# Exploring a minibinder for SixA

Our target was the phosphohistidine phosphatase SixA from Bacteroidota, possibly a single domain of it.

Target sequence: MKTLIIIRHAKAEQGSGKDIERKLTERGHRNAIQMAEKLKAGGYKIDKIFSSPSERTLQTTRHFAEVFGVMANHIRYFESLYLGDVLAISETICWLYQHENVHTLAIVGHNPGVTNFVNDLTHSTINSIPTSGIAVLRIDTDHWDHFATAPKSLEAVLSPKDEN

Starting binder: MKTKQQKEFEKLEKELKKLAEELIKKGKISKTKAIEKYKEVMKKYDEVIEEYGSDPSYRDFVEALEEFEELLEDLEEE

Every structure and outcome here was predicted by computer, and none was measured in an experiment.

## Round 1: D74Y

We began on the binder's third helix, where Asp74 formed a salt bridge with the target's Lys11. There was reason to expect that D74Y made binding far weaker. The variant could not be placed reliably, but tyrosine lacks the negative charge that lysine presumably favored. The start remained our working design.

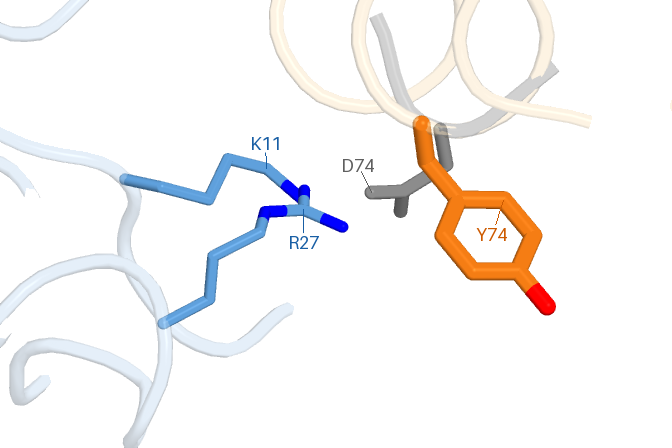
D74Y, overlaid on the earlier pose near target Lys11 and Arg27, with the old side chain gray, the new one orange and target residues blue. Throughout, dashed lines are the polar contacts of just the one model drawn; a bond that most other predictions lack is treated as absent in the text.

## Round 2: E69V

On the same helix, Glu69 paired with the target's Arg8 and hydrogen-bonded to Asn111. At a quick look, E69V seemed to hurt predicted binding badly, and it was dropped. Its position on the target was uncertain, though valine's hydrocarbon side chain could have supplied neither interaction.

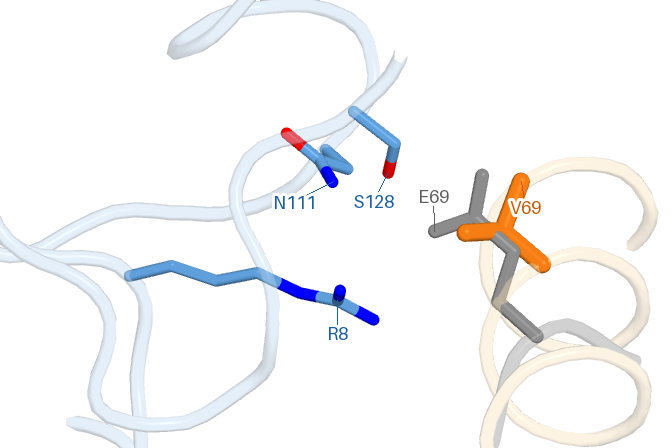
E69V beside target Arg8, Asn111 and Ser128.

## Round 3: E70T

Next door, Glu70 lay against the target's Lys11 and formed a salt bridge with Arg22. We changed it by E70T, and what followed was a large predicted impairment. No trustworthy arrangement emerged. Threonine probably lacked the charge and reach for Arg22, and the glutamate stayed.

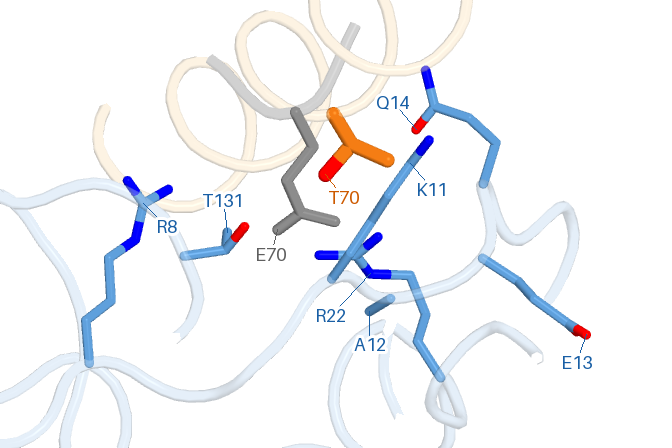
E70T among target residues including Lys11, Gln14 and Arg22.

## Round 4: Y45W

Over on the second helix, Tyr45 rested against the target's Pro112. Versus the working design, the Y45W variant was probably the weaker binder in the model. Tryptophan still touched Pro112, so the contacts did not explain the loss. We kept tyrosine.

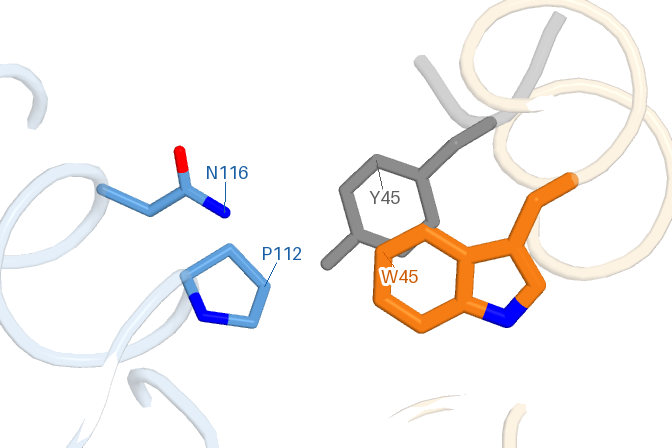
Y45W with target Pro112 and Asn116.

## Round 5: V62S

Back on the third helix, Val62 nestled against the target's Leu83 and Pro112. There was reason to expect that V62S made binding stronger.

Serine kept the Leu83 contact and added a hydrogen bond to the backbone of target Asn111. The binder's Tyr58 and Phe61 now reached Pro112, while its Glu67 no longer sat near the like-charged target Asp19. A small polar side chain may have let the helix settle more comfortably. This became the working design.

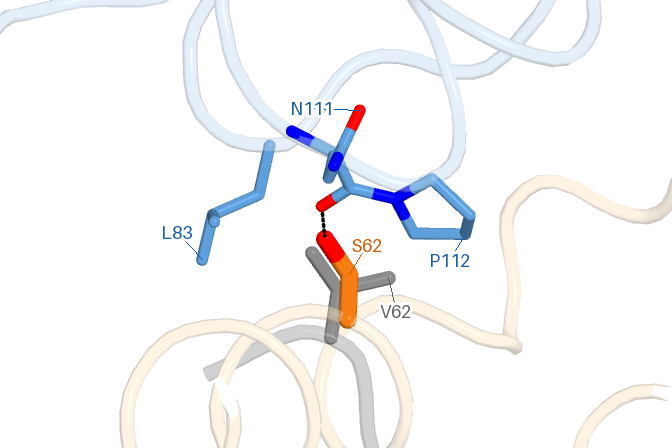
V62S with target Leu83, Asn111 and Pro112.

## Round 6: L65V

One turn along, Leu65 leaned on the target's Asn111 and Pro112. On a first reading, L65V seemed to help predicted binding, and we carried it forward.

Valine touched the same residues. Elsewhere, the binder's Met42 met Pro112 and its Arg59 paired with target Glu79, while several contacts disappeared, including that of binder Phe61 with Pro112. Perhaps less bulk allowed a better overall fit.

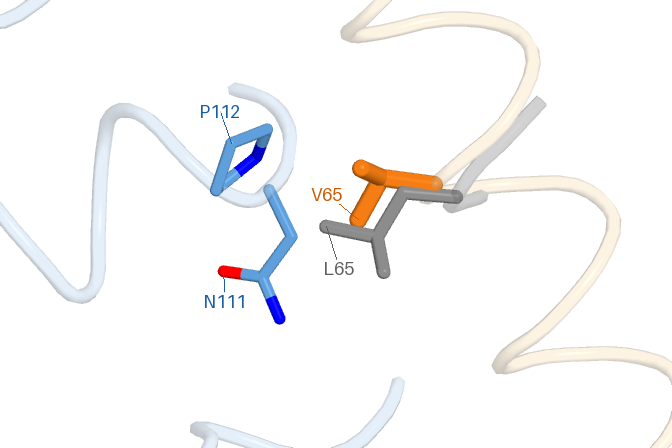
L65V beside target Asn111 and Pro112.

## Round 7: E73P

Farther down the helix, Glu73 sat against the target's Thr131, hydrogen-bonding to its side chain and backbone. The substitution was E73P, and the computed consequence was severely impaired binding. Proline held no lasting contact with the target. It cannot reproduce those bonds and may also have distorted the helix, so Glu73 stayed.

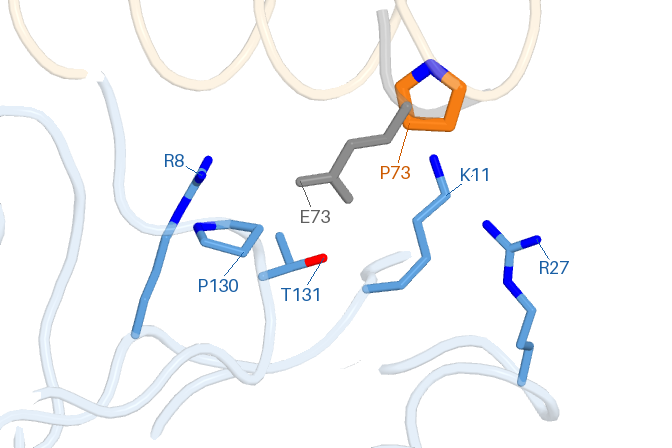
E73P near target Arg8, Pro130 and Thr131.

## Round 8: R59K

Near the start of that helix, Arg59 paired with the target's Glu79, touched Tyr82 and Leu83, and hydrogen-bonded to the Tyr82 backbone. Against the working design, R59K probably gave the stronger binder, as modelled.

Lysine retained the backbone bond and the Leu83 contact. The salt bridge went, as did a hydrogen bond from binder Ser54 to target Asp85, so the contacts offered no clear explanation. R59K joined the working design.

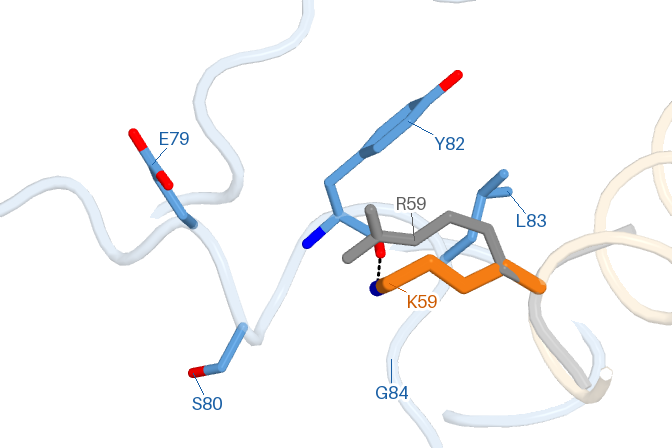
R59K with target Glu79, Tyr82 and Leu83.

## Round 9: E77R

At the helix's far end, Glu77 formed salt bridges with the target's Lys11 and Arg27. There was reason to expect that E77R made binding weaker. Arginine still touched Arg27, but now positive faced positive, and binder Glu76 lost its pairing with target Lys161. Repulsion was the likely cost, and we retained glutamate.

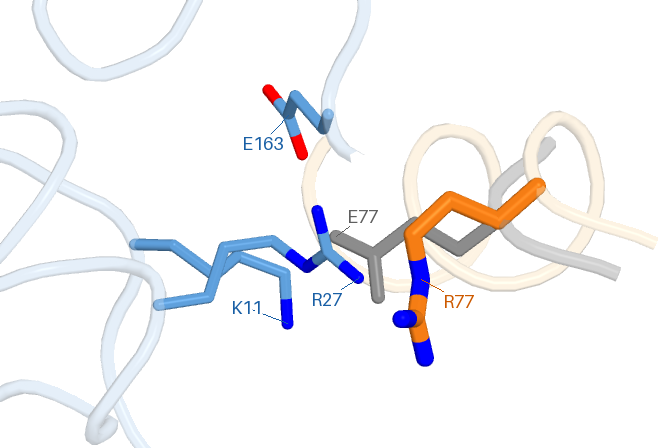
E77R near target Lys11 and Arg27.

## Round 10: K59G

We returned to Lys59, which bonded to the target's Tyr82 backbone and lay against Leu83. At a glance, K59G seemed roughly neutral for predicted binding. Glycine only grazed Leu83, suggesting that the lysine's contacts contributed little. Perhaps the earlier gain had come from removing arginine. The working design kept Lys59.

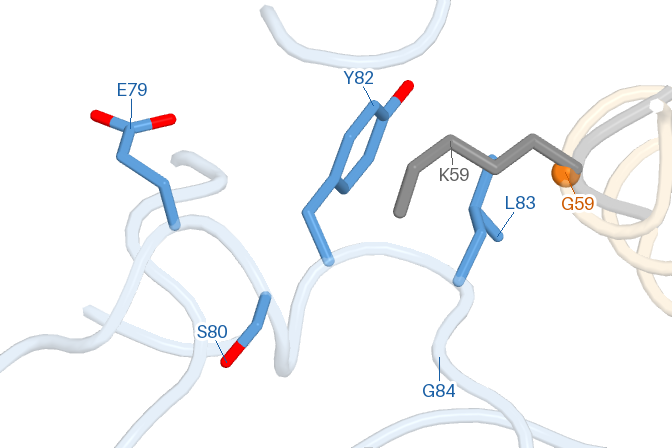
K59G with target Tyr82, Leu83 and Gly84.

## Round 11: E70P

Glu70 still held its salt bridge to the target's Arg22. We altered the binder by E70P, and a major predicted impairment followed. Proline merely brushed target Lys11 and Gln14, although binder Ser54 regained its bond to target Asp85. As with threonine, losing the charge was a plausible cause, here perhaps compounded by helix strain. We set it aside.

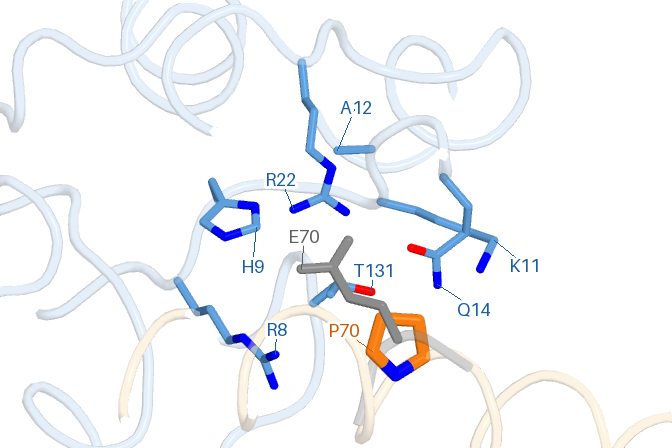
E70P among target Lys11, Gln14 and Arg22.

## Round 12: E73Y

Glu73, remember, hydrogen-bonded to the target's Thr131. Next to the working design, E73Y was predicted to be a much weaker binder, and it was not kept. Tyrosine instead touched target Lys11 and bonded to Asn31, while binder Glu67 lost its backbone bond to target Gln14. The new partners apparently could not make up for Thr131.

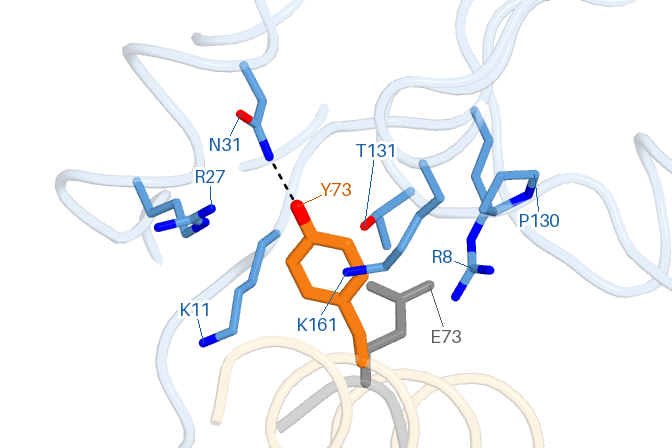
E73Y with target Lys11, Asn31 and Thr131.

## Round 13: Y58R

Early in the third helix, Tyr58 lay across the target's Gly84, Asp85 and Pro112 and hydrogen-bonded to the Gly113 backbone. There was reason to expect that Y58R made binding neither stronger nor weaker.

Arginine formed a salt bridge with Asp85 and bonded to the Leu83 backbone. Other hydrogen bonds appeared, but binder Ser62 lost its bond to target Asn111. Gains and losses seemingly balanced, and tyrosine stayed.

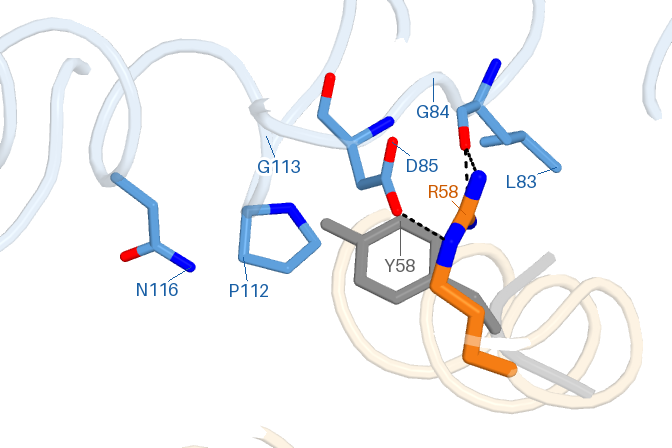
Y58R with target Leu83, Asp85, Pro112 and Gly113.

## Round 14: E66D

In mid-helix, Glu66 paired with the target's Arg8 and Arg56, and hydrogen-bonded to His9, His110 and the Asn111 backbone. On quick inspection, E66D seemed to hurt predicted binding greatly.

Aspartate kept those salt bridges and the His9 bond, and even added a bridge to Arg22, but it lost His110 and Asn111. Notice that the charge was unchanged: being one carbon shorter was the likely problem. Glu66 remained.

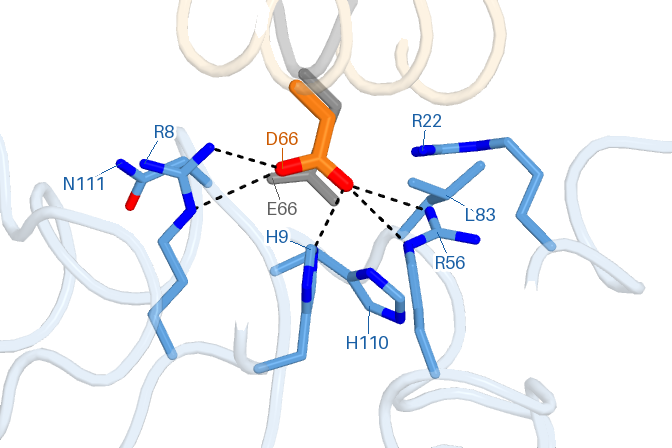
E66D among target Arg8, His9, Arg22, Arg56, His110 and Asn111.

## Round 15: E73R

We came back to Glu73 and its hydrogen bonds with the target's Thr131. The binder was changed by E73R, and the predicted result was a steep loss of binding, so we discarded it. The model found no dependable placement. Together with proline and tyrosine, this suggested that the site needed glutamate's particular shape and ability to accept hydrogen bonds.

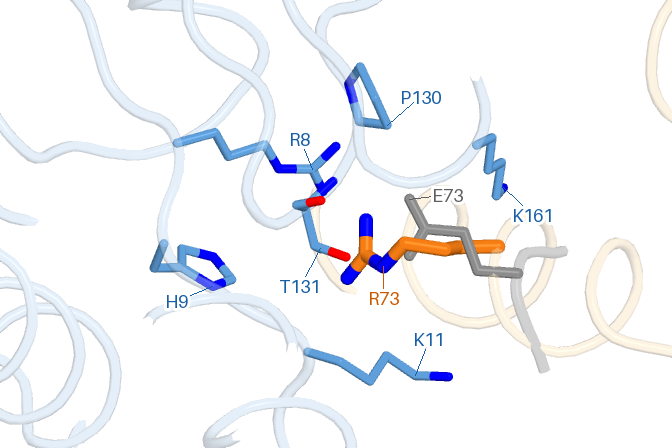
E73R overlaid on the earlier pose near target Arg8, Lys11 and Thr131.

## Where we arrived

The best design overall carried R59K/V62S/L65V. It was predicted to bind far better than the start, with a confidently modelled interface.

Final binder: MKTKQQKEFEKLEKELKKLAEELIKKGKISKTKAIEKYKEVMKKYDEVIEEYGSDPSYKDFSEAVEEFEELLEDLEEE

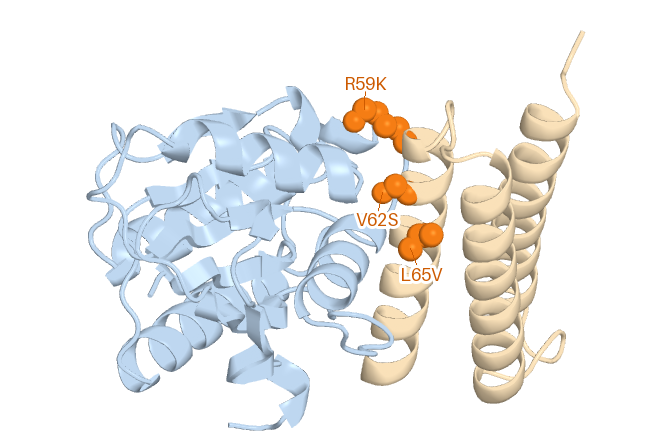
The whole final complex, with the target pale blue, the binder pale orange and the substituted side chains as orange spheres.

So what did this target want? Above all, the predictions favored an acidic face on the binder's third helix. That meant Glu66 reaching the target's histidines and arginines, Glu69 facing Arg8, Glu70 facing Arg22, Glu73 bonding to Thr131, Asp74 facing Lys11, and Glu77 facing Lys11 and Arg27.

Near the target's Leu83, Asn111 and Pro112, they favored smaller side chains: serine at binder position 62 and valine at 65. Positions 58 and 59 were more forgiving, with tyrosine or arginine about equal at 58, and lysine or glycine at 59.

The predictions argued against enlarging binder Tyr45 to tryptophan, and against neutralizing or reversing the acidic face or putting proline into it. At Glu66, they disfavored even a shorter side chain with the same charge.